Q: A tryptophan sits among the target's helices, at the binding site. What protein is this, and what binds there?

A: The target is an HTH-type transcriptional regulator from Thermococci, possibly just one domain of it, and the candidate binder is a three-helix minibinder. Every structure and binding effect here is a prediction, however plausible, and none is measured.

Q: The target sequence is: MGIEEAKKIILELYANTARRLGQSELIGYIYGALFFSEDPLSLGDISELTGYSLSHVSSAMKVLESVGLVRRIKKPGDRKVYFVATKTFSEWRSSAFYDNIMDNIRETREKLLEALKELEGEESEEAEKLRQKINMALRRNEISEKLLSLIMKFDSEEELLETLEECLKKRK

The starting binder is: SIKEKLDDFFFDLSFYLYNPDGGVTKESIELVKSFLKVLEEALSVEPHENIEEFAEILKEWLEVMEN

The two are predicted to dock like this:
Amino acid sequence: MGIEEAKKIILELYANTARRLGQSELIGYIYGALFFSEDPLSLGDISELTGYSLSHVSSAMKVLESVGLVRRIKKPGDRKVYFVATKTFSEWRSSAFYDNIMDNIRETREKLLEALKELEGEESEEAEKLRQKINMALRRNEISEKLLSLIMKFDSEEELLETLEECLKKRK
Amino acid sequence: SIKEKLDDFFFDLSFYLYNPDGGVTKESIELVKSFLKVLEEALSVEPHENIEEFAEILKEWLEVMEN
């Protein structure tokens, strides 16, 4: 059944998305702590800062690392593992973050287009509503690709900040 | 400050790019609107191709996410 197969594809896409967001509150807190910190942080530092157990922080950190939002570093002469957020355009460009996002964008587009093909010739109200949802998801997918492509055009976050600050200082 | 708005915007952008279908909140929409105003103020002073493109993409984002 074309509609049921399209629903299955969409359900699988949402299940993957929900799985990635299953720790979103803690993951957001950890990433925020790293993003706004001037110093690399260890798992212990993050556990103390966030109030979550070391075990929970470690698990959430693996998720953040796998998607490229954080990376581990080692300080000279220190056996501890520290983490930093991927937060500059150059770091985004050279990290797993760019590759992971681009892979997700392409895979999502392919699945959404496949779901649309399963709906070809279906004229029920249910099919039309599902088609509308798929097309909106394709539109969001396209915007995500445009944003990522634009970010890759900037050499540095500092250059953008300086340009904006200089322009606004000139305005009276 | 502009740096704070920029940091907040890129923090939210990181999550949006990772999950464009599930992570949009009213707070994210207001942050994008606030940052877009900064871009538009800069453009009113001096043209800049990449900032223009940035502003146009954010306008498109808002159109889609608010509807």

How do they meet?

A: The binder's first helix lays Phe10 and Ser14 against that tryptophan, target Trp92, while its other helices cover the target's C-terminal stretch. Each variant carries swaps in the binder and is compared with the parent sequence, the best design so far.

Q: Does Leu39Ile + Val64Ser make this a better binder?

A: No, it's predicted to be no different, so the parent sequence stays. In helix 2, Ile39 only grazes target Leu164, where leucine packed. In helix 3, position 64 trades packing on target Arg139 and Ile143 for a backbone hydrogen bond to Arg140, which may compensate.

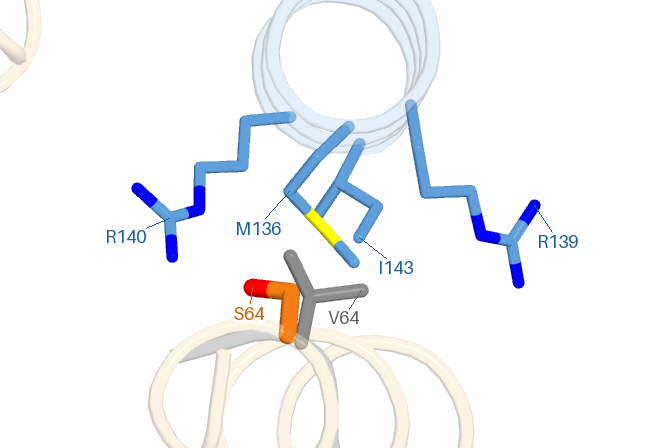
Val64Ser beside target Arg139, Arg140 and Ile143, with the old side chain gray, the new one orange and target residues blue. Only one of the repeated predictions is pictured each time, with dashes for its possible hydrogen bonds; the text goes by what most predictions agree on, which may be fewer bonds.

Q: Does Pro20Val bring stronger binding than the parent sequence?

A: No, predicted binding weakens. This loop proline brushes target Arg140 and Ser144, while valine finds no lasting partner. Proline's ring restricts the backbone, so it may be shaping the loop.

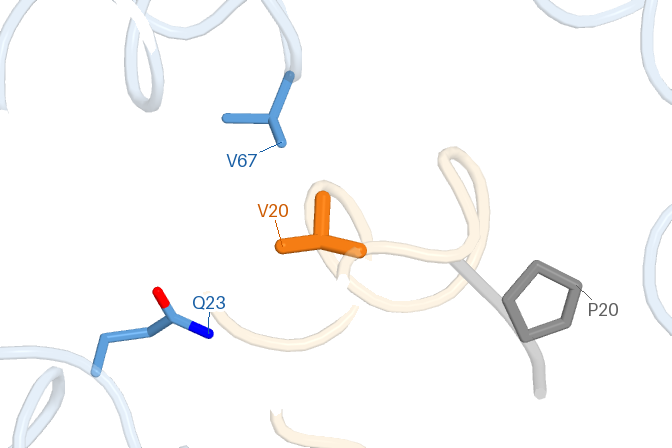
Pro20Val with target Gln23 and Val67, the old binder overlaid on the new pose.

Q: Tighter or looser after Tyr18Lys + Asn19Asp?

A: Neither, really, in the prediction, and neither swap is kept. At the end of helix 1, Lys18 retains tyrosine's contact with target Val67 and exchanges Ile101 for Ser66; its hydrocarbon stem can pack too. The loop's Asp19 loses only a faint touch on target Leu21.

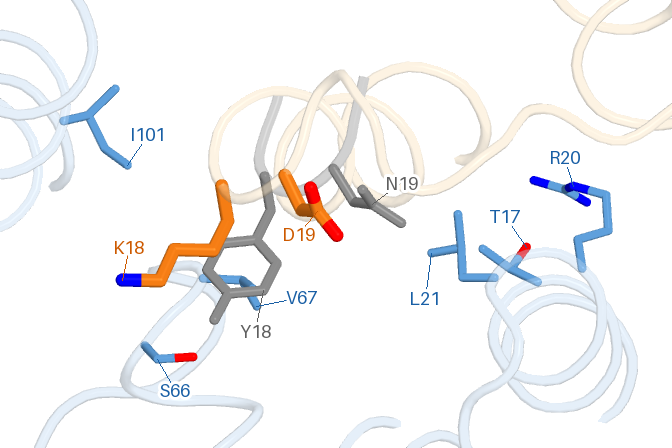
Tyr18Lys + Asn19Asp with target Leu21, Ser66, Val67 and Ile101.

Q: What happens to binding with Phe10Tyr + Glu46Met?

A: It is predicted to deteriorate. Phe10 packs against target Phe89, Trp92, Ile151 and Leu160, whereas tyrosine keeps only Phe89 and adds Leu69. In the loop, Met46 replaces a salt bridge to target Lys170 with packing there and on Cys167. A hydroxyl may suit the greasy pocket poorly, but either swap could be responsible.

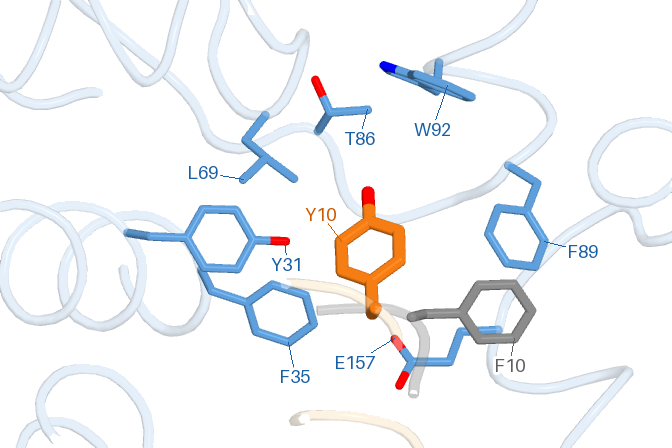
Phe10Tyr with target Leu69, Phe89 and Trp92.

Q: Does Pro20Leu improve the binder?

A: No, it's predicted to be worse. Leucine merely skims target Ser144. Like valine, it lacks proline's backbone restraint, which may be what this loop needs.

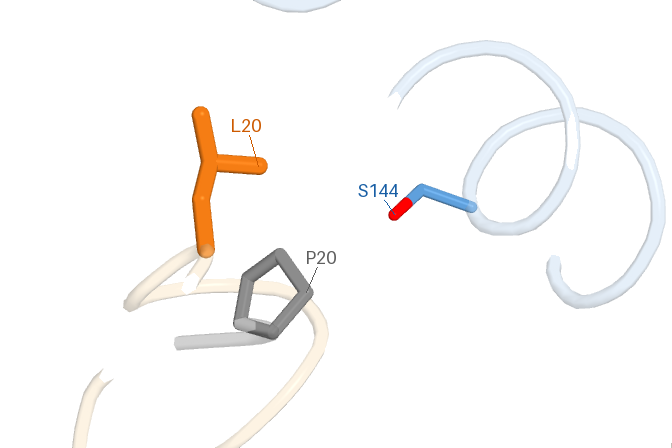
Pro20Leu beside target Ser144.

Q: Does Leu17Gln + Glu60Phe strengthen binding?

A: No, predicted binding weakens sharply, and the complex can't be modelled reliably. In the parent sequence, Leu17 on helix 1 packs against target Ile101 and Ser144, and Glu60 on helix 3 forms salt bridges with Arg139 and Lys146. Making a greasy contact polar and removing a paired charge could each hurt.

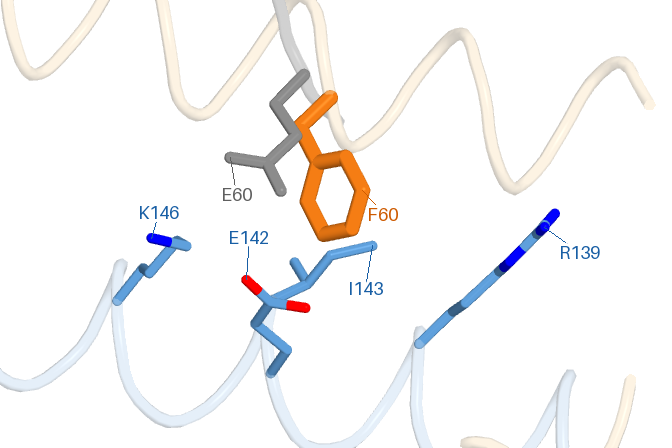
Glu60Phe with target Arg139, Ile143 and Lys146.

Q: Tighter or looser after Asp12Leu?

A: Tighter, as modelled, and this becomes the parent sequence. The aspartate on helix 1 has no stable partner, but leucine packs against target Leu21. A nonpolar side chain probably suits that nonpolar neighbor better than a charge does.

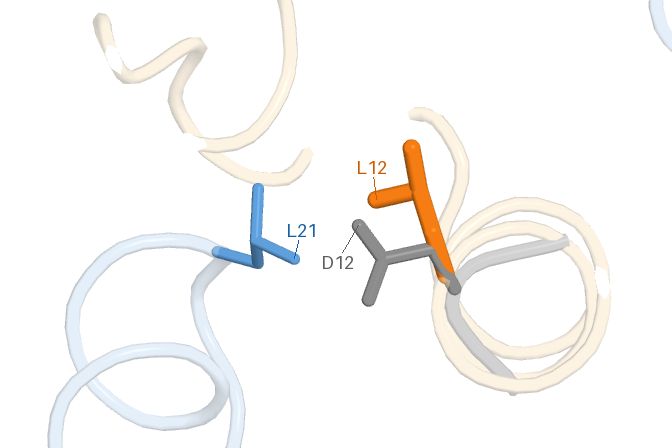
Asp12Leu beside target Leu21.

Q: How does binding respond to Leu13Phe + Leu58Phe?

A: It is expected to deteriorate. Phe13 keeps leucine's contacts with target Trp92, Leu147 and Ile151 and adds Leu148, while Phe58 in helix 3 presses on Leu147, previously just brushed. Yet binder Ile2 and Phe10 lose packing, so the rings may crowd the interface.

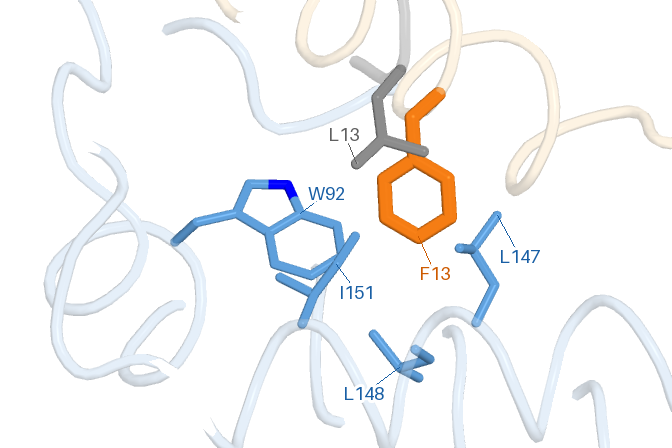
Leu13Phe with target Trp92, Leu147, Leu148 and Ile151.

Q: Is the binder better with Asp7Ser + Leu39Met + Leu58Asp?

A: No, it's predicted to be far worse, with no trustworthy binding arrangement. Beforehand, Leu39 packs on target Leu164, while Asp7 and Leu58 scarcely reach the target. A charge at 58 might disrupt the binder's own core, though no swap is isolated.

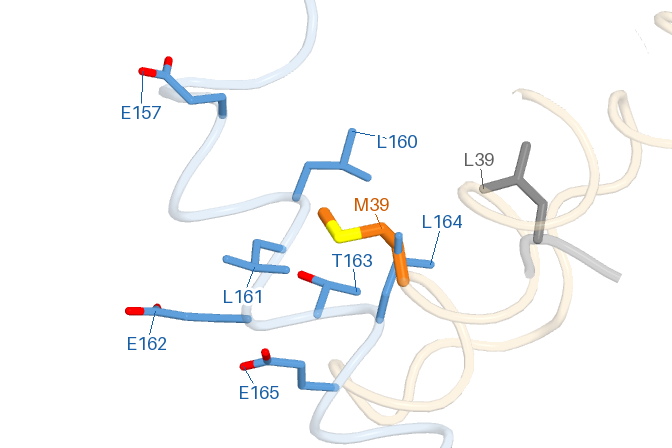
Leu39Met near target Leu164, the variant overlaid on the earlier design's pose.

Q: Does Glu46Asn bring stronger binding?

A: No, predicted binding matches the parent sequence, which stays. The salt bridge to target Lys170 gives way to packing on Cys167 and a hydrogen bond to its backbone, apparently an even trade.

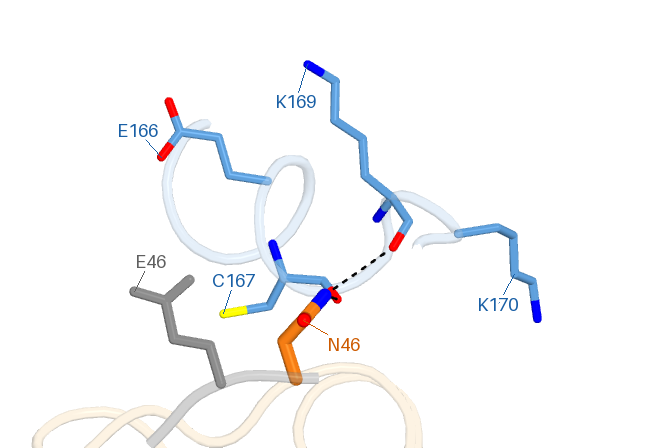
Glu46Asn with target Cys167 and Lys170.

Q: Tighter or looser after Tyr18Lys + Glu27Asp?

A: Tighter, by prediction, and both swaps join the parent sequence. Tyr18 rests on target Val67 and Leu69, and lysine on Ser66, Val67 and Phe97. In helix 2, the shorter Asp27 forms a salt bridge with target Arg20, which glutamate hardly reaches. That pairing could help, but neither swap appears alone.

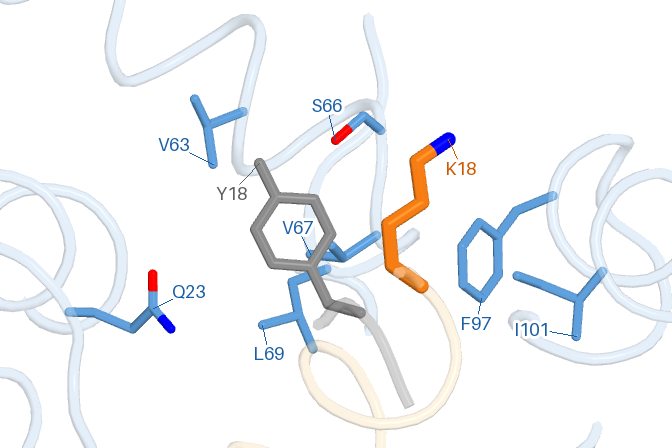
Tyr18Lys with target Ser66, Val67, Leu69 and Phe97.

Q: What happens to binding with Leu17Thr?

A: It is predicted to deteriorate greatly. Threonine keeps target Ser144 and gains Leu148 but loses Trp92, and distant binder residues Phe35 and Ile51 come off target Leu164. Together with the glutamine variant, this suggests position 17 needs leucine's nonpolar bulk.

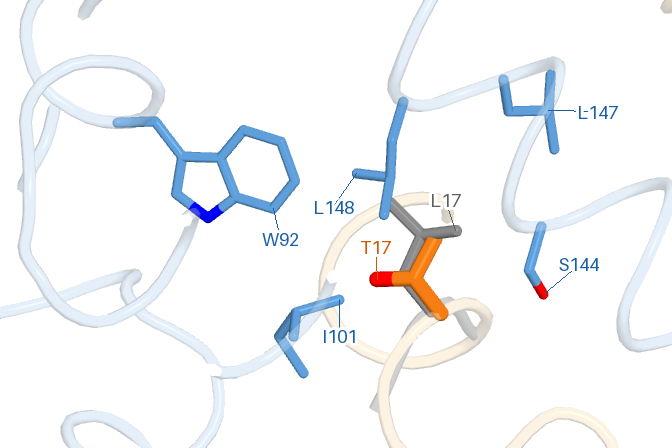
Leu17Thr with target Trp92, Ser144 and Leu148.

Q: Does Tyr16Phe + Asp21Gln + Met65Gln make a better binder?

A: Yes, in the prediction it does, and all are carried forward. Without the hydroxyl, the ring at 16 extends from target Leu147 onto Ile143 and Ser144. The loop's Gln21 gives up a salt bridge with target Arg140 but packs against it and hydrogen-bonds to Ala137's backbone. Near the binder's end, Gln65 hydrogen-bonds to Arg140, where methionine had no partner. The credit can't be divided.

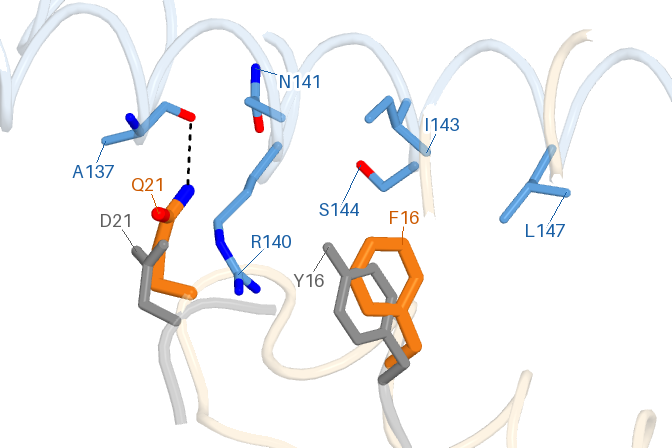
Tyr16Phe + Asp21Gln with target Ala137, Arg140, Ile143, Ser144 and Leu147.

Q: Does Leu6Asn + Phe16Met + Glu46Val strengthen binding?

A: No, predicted binding is much weaker. On helix 1, Asn6 keeps target Leu161 but loses Glu157 and Leu160, and Met16 only skims surface that phenylalanine covered. Val46 touches target Lys170 without a salt bridge. The combined loss of nonpolar packing is a plausible cause.

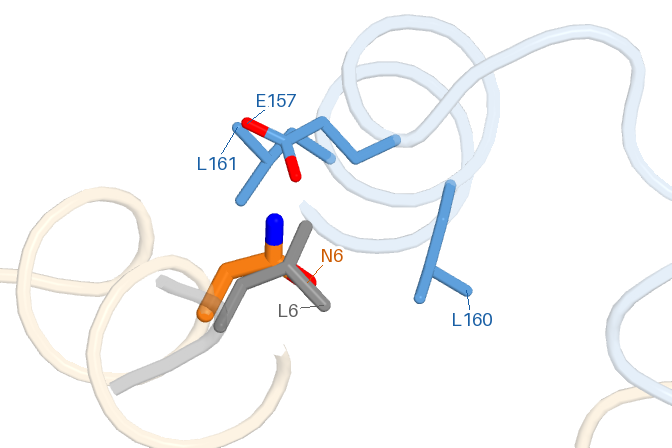
Leu6Asn with target Glu157, Leu160 and Leu161.

Q: Tighter or looser after Asp8Gln + Val64Tyr?

A: Much looser, as computed. Gln8 on helix 1 hydrogen-bonds to target Thr17, which aspartate only brushes. Tyr64 keeps valine's contacts with target Met136, Arg140 and Ile143 but drops Arg139. Binder Phe10 also leaves target Thr86 and Thr88, though these changes don't clearly explain so large a loss.

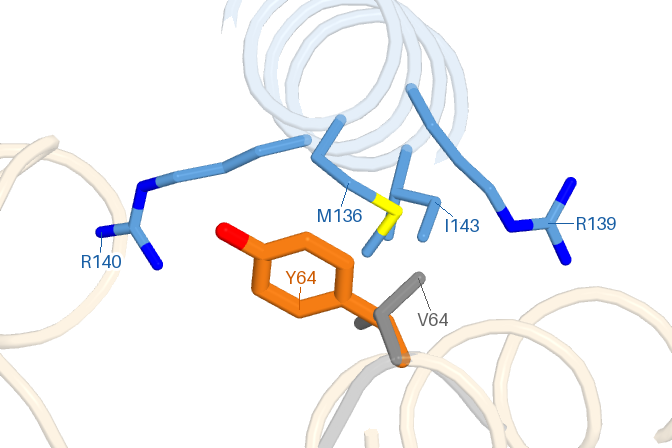
Val64Tyr with target Met136, Arg139, Arg140 and Ile143.

Q: What does Leu6Phe do to binding?

A: Binding is expected to deteriorate. The ring keeps leucine's partners and adds target Phe89, but binder Ile2 and Lys3 lose target Leu161. The extra bulk may displace the start of helix 1.

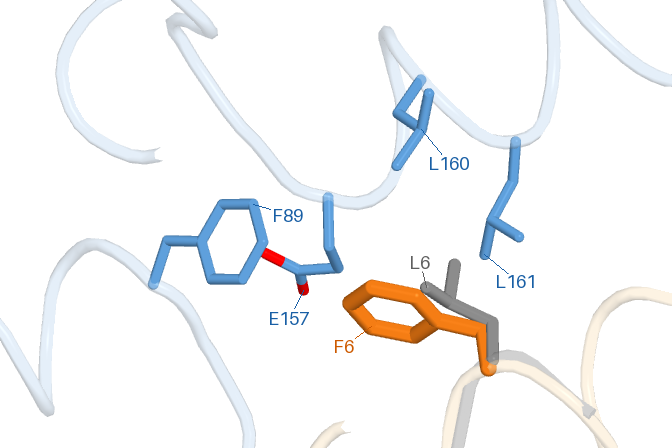
Leu6Phe with target Phe89, Glu157, Leu160 and Leu161.

Q: Does Phe15His + Gln65Glu improve the binder?

A: No, it's predicted to be far worse. Phe15 lies against target Gln23, Val67 and Leu69, whereas the more polar histidine touches Thr17 instead. Glu65 turns the hydrogen bond with target Arg140 into a salt bridge. Binder Phe10 changes partners too, suggesting that helix 1 shifts, though neither swap is isolated.

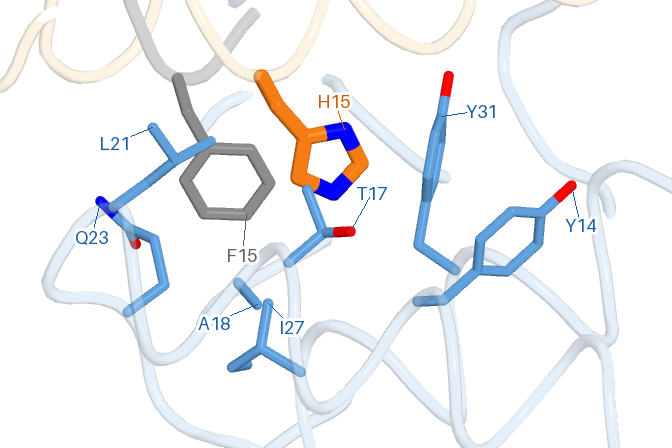
Phe15His with target Thr17, Leu21 and Gln23.

Q: Does Ser28Arg bring stronger binding?

A: No, predicted binding weakens greatly. This helix 2 serine lightly touches target Arg20 and Leu21. Arginine packs on Leu21 and hydrogen-bonds to its backbone, but binder Phe10 loses target Leu69, Thr86 and Thr88. A large side chain here may push the binder out of position.

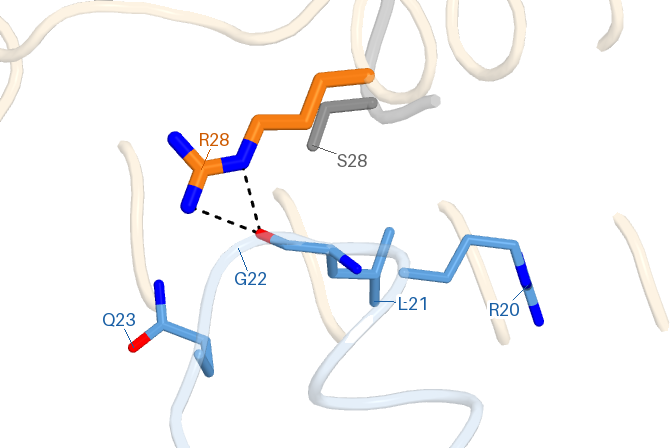
Ser28Arg with target Arg20 and Leu21.

Q: Tighter or looser after Leu6Met + Phe15Ile + Ser28Phe?

A: Far looser, in the prediction. Met6 keeps leucine's contacts, Ile15 holds target Gln23 but loses Val67 and Leu69, and Phe28 packs on target Leu21. Binder Phe10 again leaves Leu69 and Thr86. Losing the ring at 15 and adding bulk at 28 could both contribute.

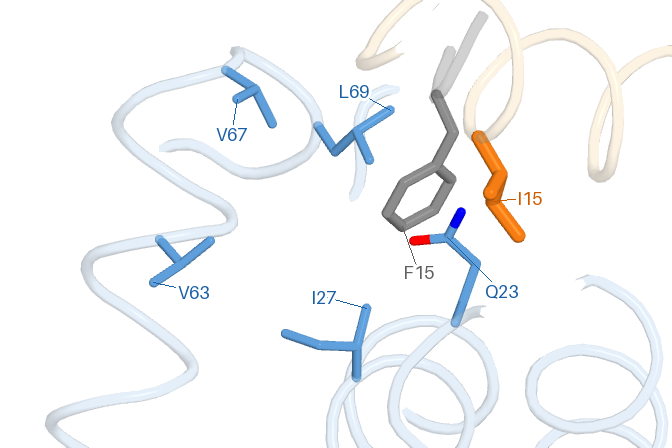
Phe15Ile with target Gln23, Val67 and Leu69.

Q: Which design is best overall?

A: The one carrying Asp12Leu + Tyr16Phe + Tyr18Lys + Asp21Gln + Glu27Asp + Met65Gln. It is predicted to bind far better than the start, with a confidently modelled interface.

Its sequence is: SIKEKLDDFFFLLSFFLKNPQGGVTKDSIELVKSFLKVLEEALSVEPHENIEEFAEILKEWLEVQEN

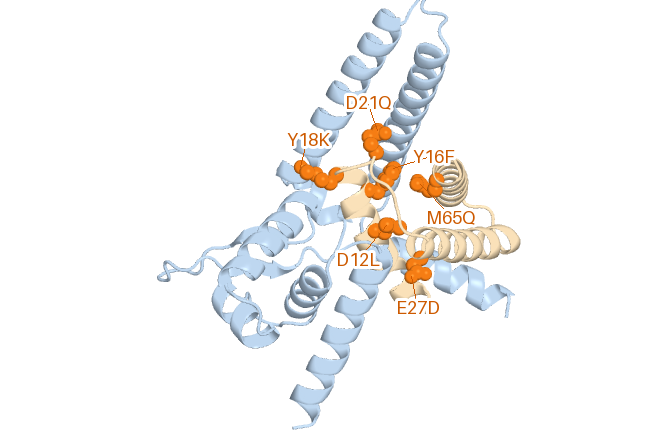
The final complex, with the target pale blue, the binder pale orange and side chains that differ from the start as orange spheres.

Q: What does this target want from a binder?

A: The predictions favor a nonpolar first helix with closely fitted side chains. Binder Phe10, Leu13 and Leu17 gather around target Trp92, Phe15 covers Val67 and Leu69, Phe16 meets Ile143 and Leu147, and Leu6 lies on Leu160 and Leu161. Leucine is preferred to aspartate at 12, although its contact with target Leu21 doesn't persist in the final model.

Around that core, the favored design has polar partners for the target's basic residues: Asp27 for Arg20, Gln21 and Gln65 for Arg140, and Glu60 for Lys146. Most of these arrive in combination, so their individual worth is uncertain. Position 46 tolerates glutamate or asparagine.

The predictions favor keeping proline at 20 and a small residue at 28, and avoiding polar residues at 17 or an aromatic ring at 6. A new contact seems to be worth little when it dislodges the packing elsewhere.